Scientist: The target is an IPExxxVDY family protein from Acetobacteroides.

Target sequence: MGAKKPVSKSLQKVKLVEQPNHTLTLFAICTTENGYRLSWLLNSALSLNLQRQELNFEELPPVISKLDIFAEAQNNGAILLPNKLEPSKFITSKHKQFDYLLVLHQQLTDKDITLIESTLKKIPGIVATIQITELEKKIVEFVNLF

Starting minibinder: MIEKFEKLLELAKKKYPDEPQIKMIKDMIKELKKNGEILSIKRMEDFKDFLKALIEDLTDPEIKEIAEELIKDLEKKEAQ

All structures and outcomes here are computed rather than measured, so real binding may differ.

What does the binder mutation K34F do?

Colleague: Predicted affinity falls sharply. K34, on the binder's second helix, forms a salt bridge with target E54. Phenylalanine has no charge to offer that carboxylate, which may be why the mutant finds no reliable pose.

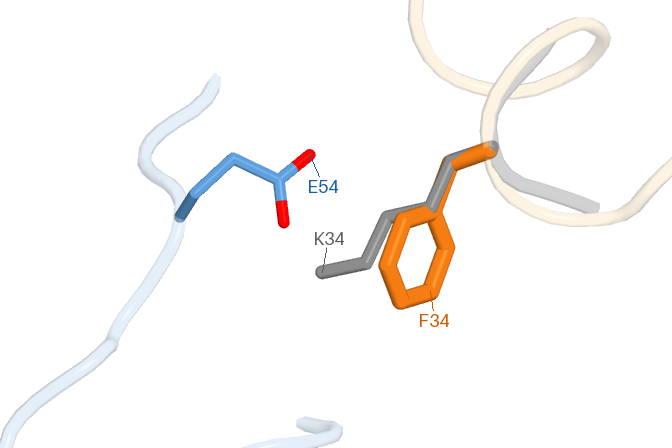
K34F overlaid on the earlier pose near target E54, with the old side chain gray, the new one orange and the target blue. Dashes in these pictures mark polar contacts in a single prediction; the text follows the consensus of the predictions, so the two can differ.

Scientist: What about D49G?

Colleague: It is predicted to weaken binding greatly. D49, on the third helix, only grazes target N34, so its contacts don't explain why the docking becomes uncertain. Glycine's flexibility may play a part.

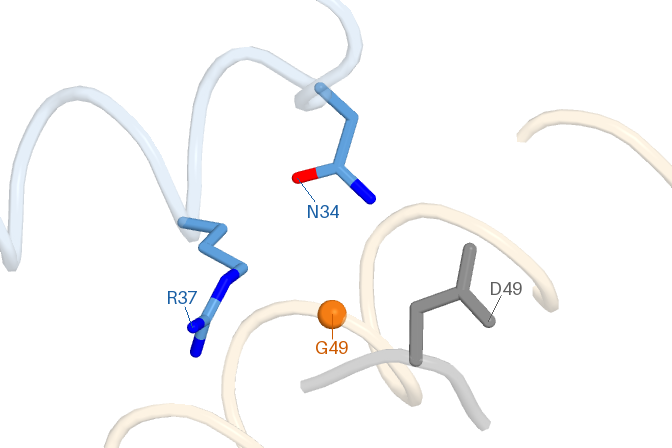
D49G with target N34 and R37.

Scientist: And E19D+Q21N?

Colleague: That mutant underperforms in silico, with no dependable placement. Binder E19 lies in a loop without a lasting target contact, while Q21 rests against target W40 and hydrogen-bonds to it. The shorter asparagine might not reach, but the two mutations aren't separated.

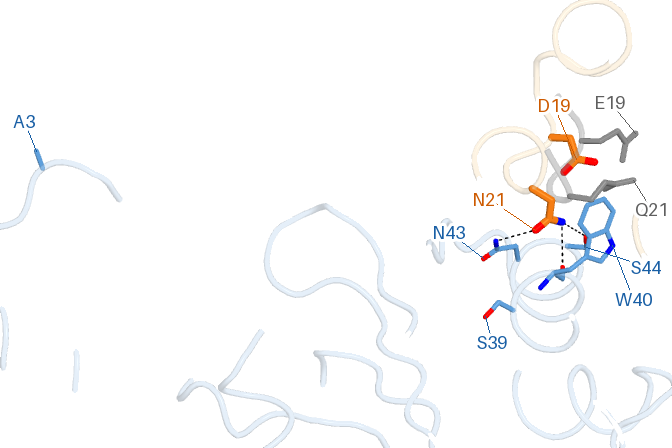
E19D+Q21N with target S39, W40, N43 and S44.

Scientist: How does L54F fare?

Colleague: It is far less likely to bind, by the model. L54, on the third helix, lies against target W40, and with phenylalanine there is no convincing pose. A bulky, rigid ring may not fit beside the tryptophan.

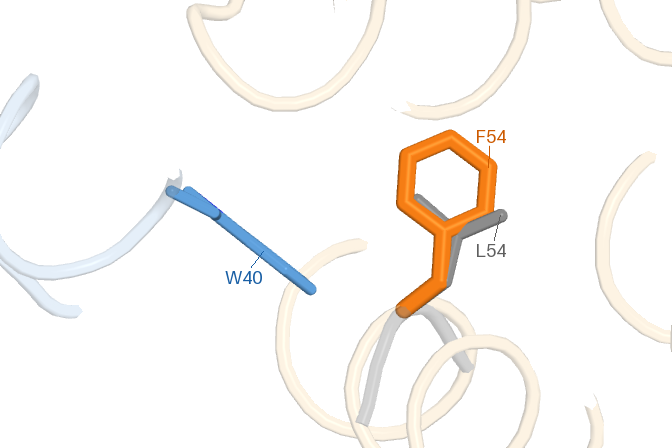
L54F overlaid on the earlier pose, beside target W40.

Scientist: What happens with K34L?

Colleague: Predicted affinity drops steeply, and the docking is again unreliable. Both an aromatic and an aliphatic replacement now do badly, which suggests that the lysine's charge pairing with target E54 matters in this design.

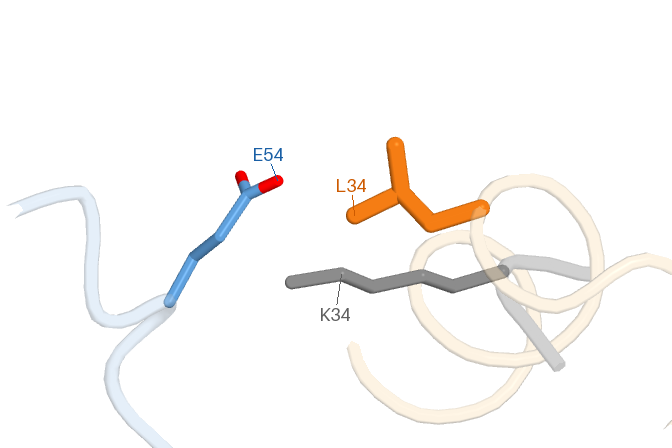
K34L with target E54.

Scientist: What of E31V+F50M?

Colleague: The pair is predicted to be very harmful. Binder E31 hydrogen-bonds to target Y36 and pairs with target R52, while binder F50 lies against target Y36 and W40. Valine cannot make those polar links and methionine lacks the flat ring, so either could explain the lack of a clear pose.

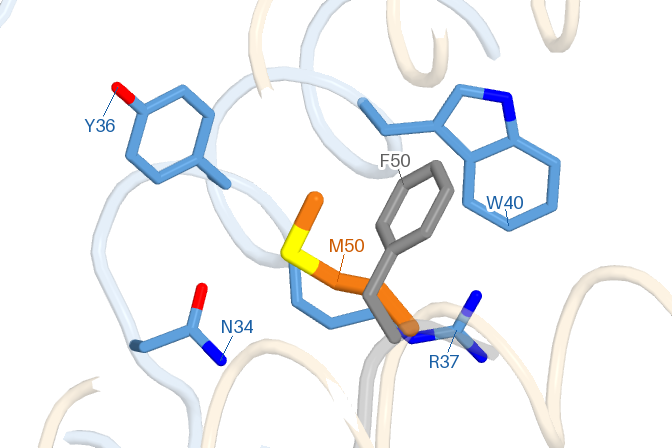
F50M with target N34, Y36, R37 and W40.

Scientist: And K23Y+M28P?

Colleague: Predicted affinity falls. Binder K23 hydrogen-bonds to target N49 and leans on Q51, whereas tyrosine only brushes Q51. Proline gives up M28's contact with target Y36 and may distort the second helix. The binder shifts, gaining polar links elsewhere but losing the contact of its P20 with target W40 and S44.

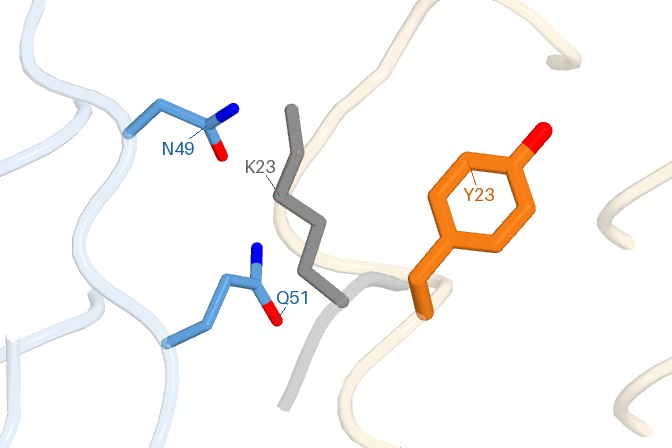
K23Y with target N49 and Q51.

Scientist: What does D49G+L54A do?

Colleague: Predicted affinity rises sharply, and this becomes the running best. Binder A54 still touches target W40, and G49 skims target N34 and R37. The pose shifts: binder P20 moves from target W40 and S44 to N43 and N49, and binder K42 gains a salt bridge with target D68.

Since D49G alone does badly, L54A makes the difference in that background, perhaps because a small side chain lets the helix settle differently against the tryptophan. Whether alanine would help without the glycine is unknown.

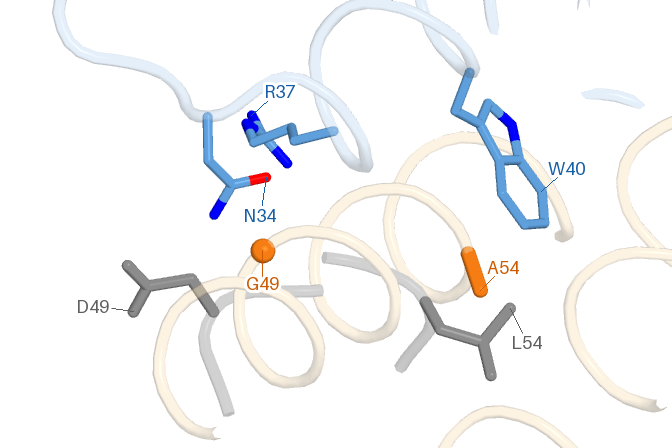
D49G+L54A with target N34, R37 and W40.

Scientist: With those carried forward, what about E31Q?

Colleague: It is predicted to strengthen binding, and it joins the running best. In the shifted pose, E31 has no stable partner, whereas glutamine hydrogen-bonds to target Y36. Binder D27 also gains a salt bridge with target R52, and binder M24 a backbone hydrogen bond with target Q51, although binder M28 leaves the tyrosine. A neutral amide may suit this spot better than an unpaired charge.

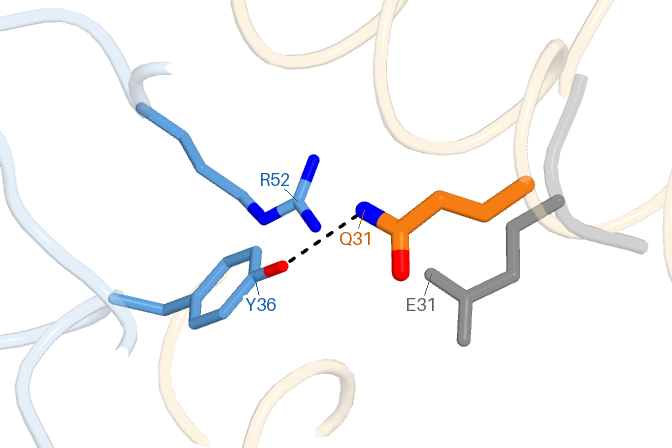
E31Q with target Y36 and R52.

Scientist: How does F50M+A53V compare with that design?

Colleague: It underperforms badly in silico and has no trustworthy pose. Binder F50 and A53 both sit against target W40. Losing the ring or adding a branched side chain could spoil that fit. Both mutants containing F50M do poorly, but neither isolates it.

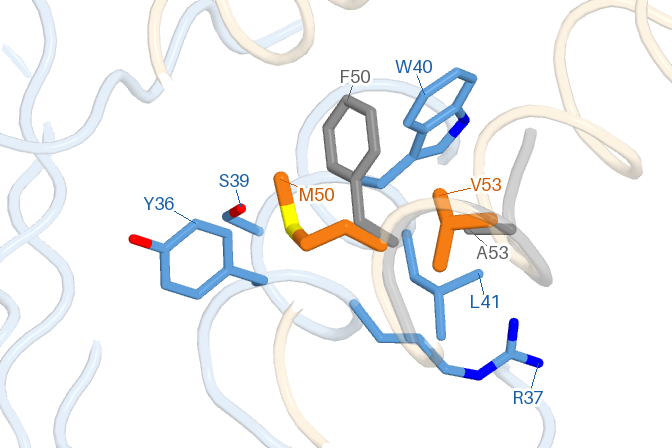
F50M+A53V overlaid on the earlier pose, near target Y36, R37 and W40.

Scientist: And D46E+I63V?

Colleague: That mutant is less likely to bind, by the model. Binder E46, like the aspartate, touches target N34 and Y36 and stays near the like charge of D68. Position 63, on the fourth helix, has no regular target contact either way. The salt bridge from binder K42 to target D68 disappears, as does binder E45's backbone hydrogen bond with target N34, and these losses may outweigh gains elsewhere.

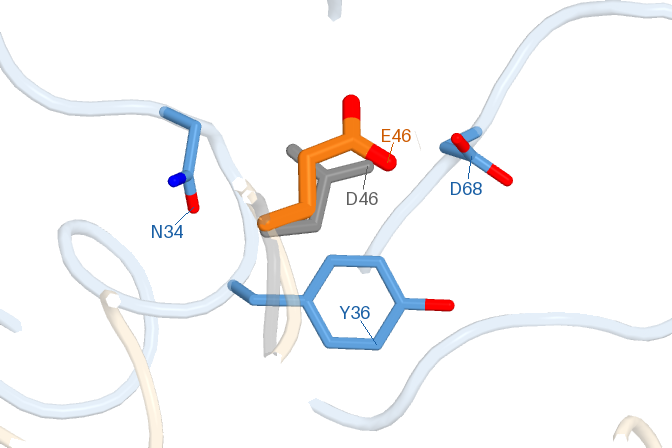
D46E with target N34, Y36 and D68.

Scientist: What comes of M24D+K52Y?

Colleague: It is predicted to be roughly neutral, so the running best stays. Binder M24 nestles among target Y36, Q51, R52 and F70, and aspartate trades that for a hydrogen bond to the R52 backbone. Binder position 52 hardly reaches target R37 with either side chain. New contacts from binder D27 and M28 to target Y36 may offset the lost packing.

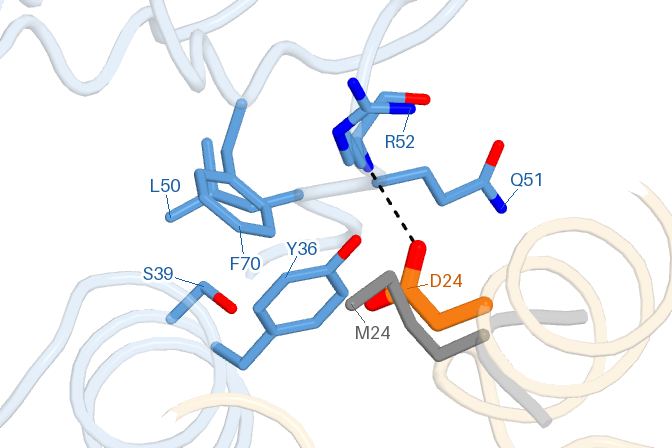
M24D with target Y36, Q51, R52 and F70.

Scientist: What about R43I+D46E?

Colleague: Predicted affinity plunges, and no clear pose emerges. Binder R43, though close to the positive target R52, lies against target Y36 and forms a salt bridge with D68. Isoleucine removes that positive charge while binder position 46 stays acidic, possibly leaving repulsion from target D68 unbalanced.

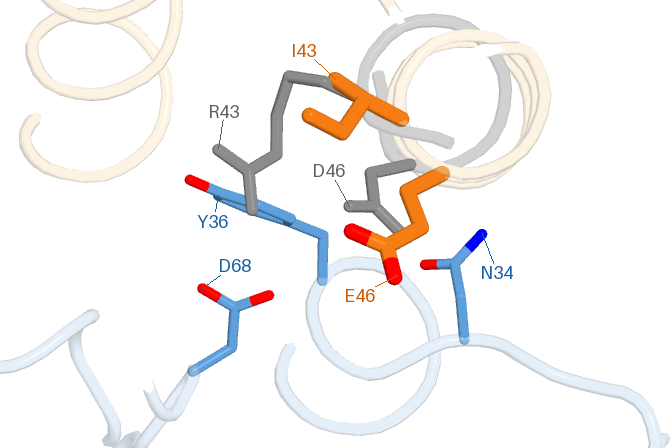
R43I+D46E with target N34, Y36 and D68.

Scientist: How does E45R+A53G do?

Colleague: It is predicted to weaken binding substantially. Binder position 45 keeps its backbone hydrogen bond with target N34, but glycine lacks the methyl that A53 sets against target W40. Binder P20 and M24 also lose their backbone hydrogen bonds with target Q51. Poorer packing, a looser helix or the charge reversal could each contribute.

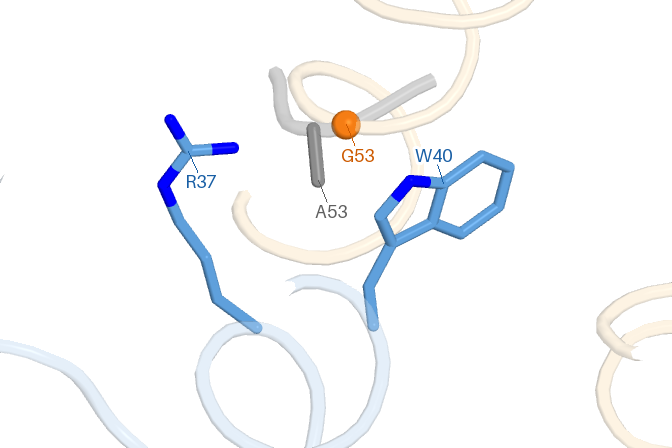
A53G with target R37 and W40.

Scientist: And D27A+K52R?

Colleague: By the model, it is much less likely to bind, and its placement is uncertain. Alanine cannot keep binder D27's salt bridge with target R52. That seems the likelier cause, since binder K52 only skims target R37 and arginine preserves its charge, but neither mutation is tested alone.

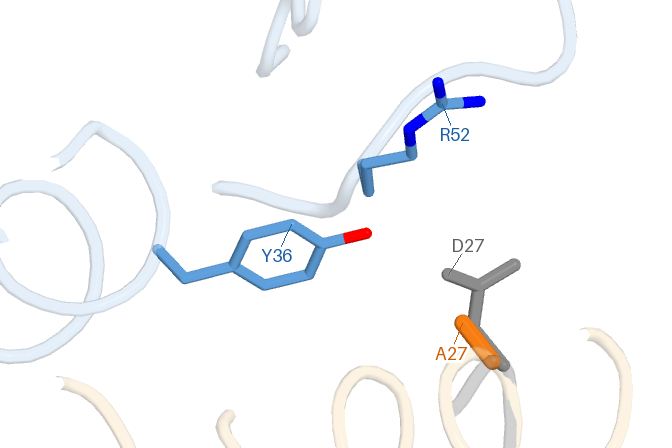
D27A with target Y36 and R52.

Scientist: What does R43Q+L58Y give?

Colleague: It underperforms the running best in silico. Glutamine loses binder R43's hold on target Y36 and D68, while tyrosine at loop position 58 touches target W40 as leucine does. The backbone hydrogen bonds with target Q51 go too. Both mutants at binder position 43 are consistent with a useful positive charge there.

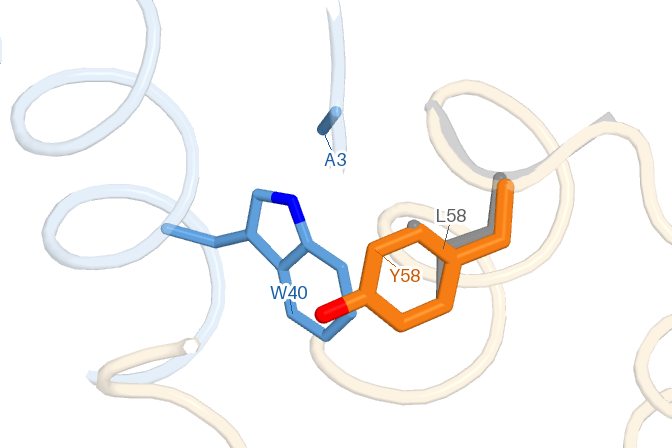
L58Y with target A3 and W40.

Scientist: What about M24F+D46S?

Colleague: The combination is predicted to be severely harmful, leaving no settled pose. A rigid ring may not fit where the binder's flexible methionine lies between target Y36 and F70. Serine removes a charge near target D68, but may also lose binder D46's packing against target N34 and Y36.

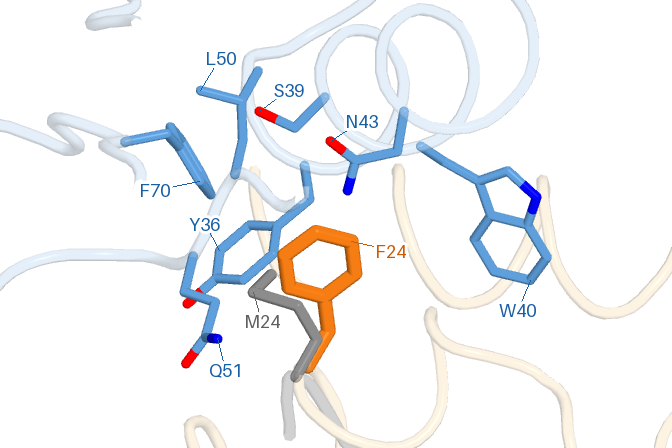
M24F with target Y36, W40, Q51 and F70.

Scientist: And K42R+F50I?

Colleague: Predicted affinity falls a long way. Despite keeping the charge, binder R42 loses the salt bridge with target D68 and merely brushes target K66. Binder I50 touches target Y36 as well as W40, while binder M24 moves from target Q51 toward S39 and W40. Preserving charge and hydrophobicity apparently does not preserve the geometry.

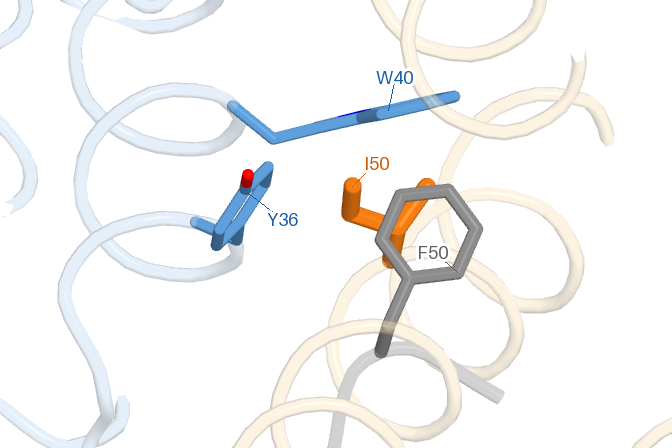
F50I with target Y36 and W40.

Scientist: How does K23Q+E56G fare?

Colleague: It is predicted to weaken binding greatly. Glutamine keeps binder K23's contact with target Q51, but glycine loses binder E56's salt bridge with target R37 and may loosen the third helix. The backbone hydrogen bonds with target Q51 also vanish, so the cost may be shared.

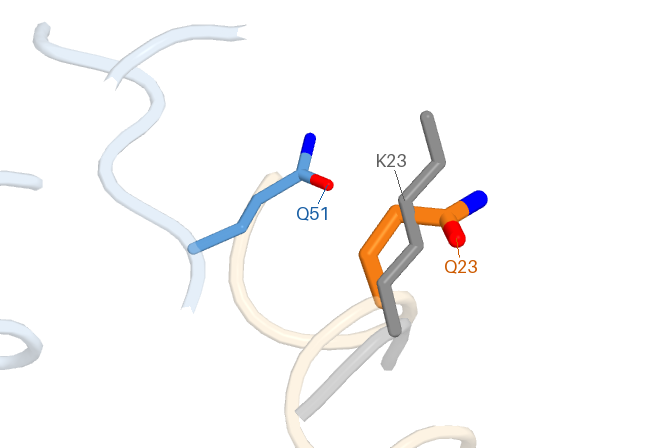
K23Q with target Q51.

Scientist: Which design is best overall?

Colleague: The one carrying E31Q+D49G+L54A. It far outperforms the start in silico, and its interface is confidently predicted.

Final sequence: MIEKFEKLLELAKKKYPDEPQIKMIKDMIKQLKKNGEILSIKRMEDFKGFLKAAIEDLTDPEIKEIAEELIKDLEKKEAQ

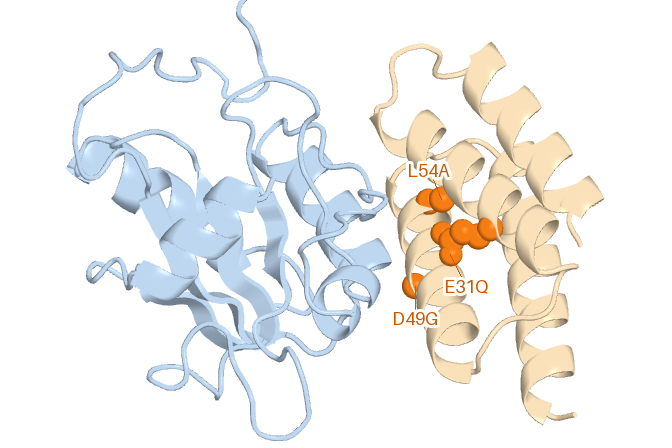
The final complex, with the target pale blue, the binder pale orange and E31Q+D49G+L54A as orange spheres.

Scientist: So what does this target want from a binder?

Colleague: The predictions favor two helices fitted around target Y36 and W40. The tryptophan is met by binder Q21, F50, A53, A54, D57 and L58, with an aromatic ring at 50 and small alanines at 53 and 54 apparently suiting it. The tyrosine takes packing from binder M24, R43, D46 and F47, plus a hydrogen bond from a neutral amide at 31.

Around that core, they favor complementary charges: binder D27 for target R52, binder E56 for target R37, and binder K42 and R43 for target D68. Target E54 pairs with a binder lysine, K34 at the start and K30 in the final pose. The backbone hydrogen bonds from binder P20 and M24 to target Q51 also look worth keeping.

The predictions argue against a bulky ring at binder position 54, against removing paired charges, and against assuming that similar side chains are interchangeable. Glycine or proline in the interface helices calls for caution, although D49G shows that the outcome can depend on an accompanying mutation. Many of these preferences come from double mutants, so they remain inferences.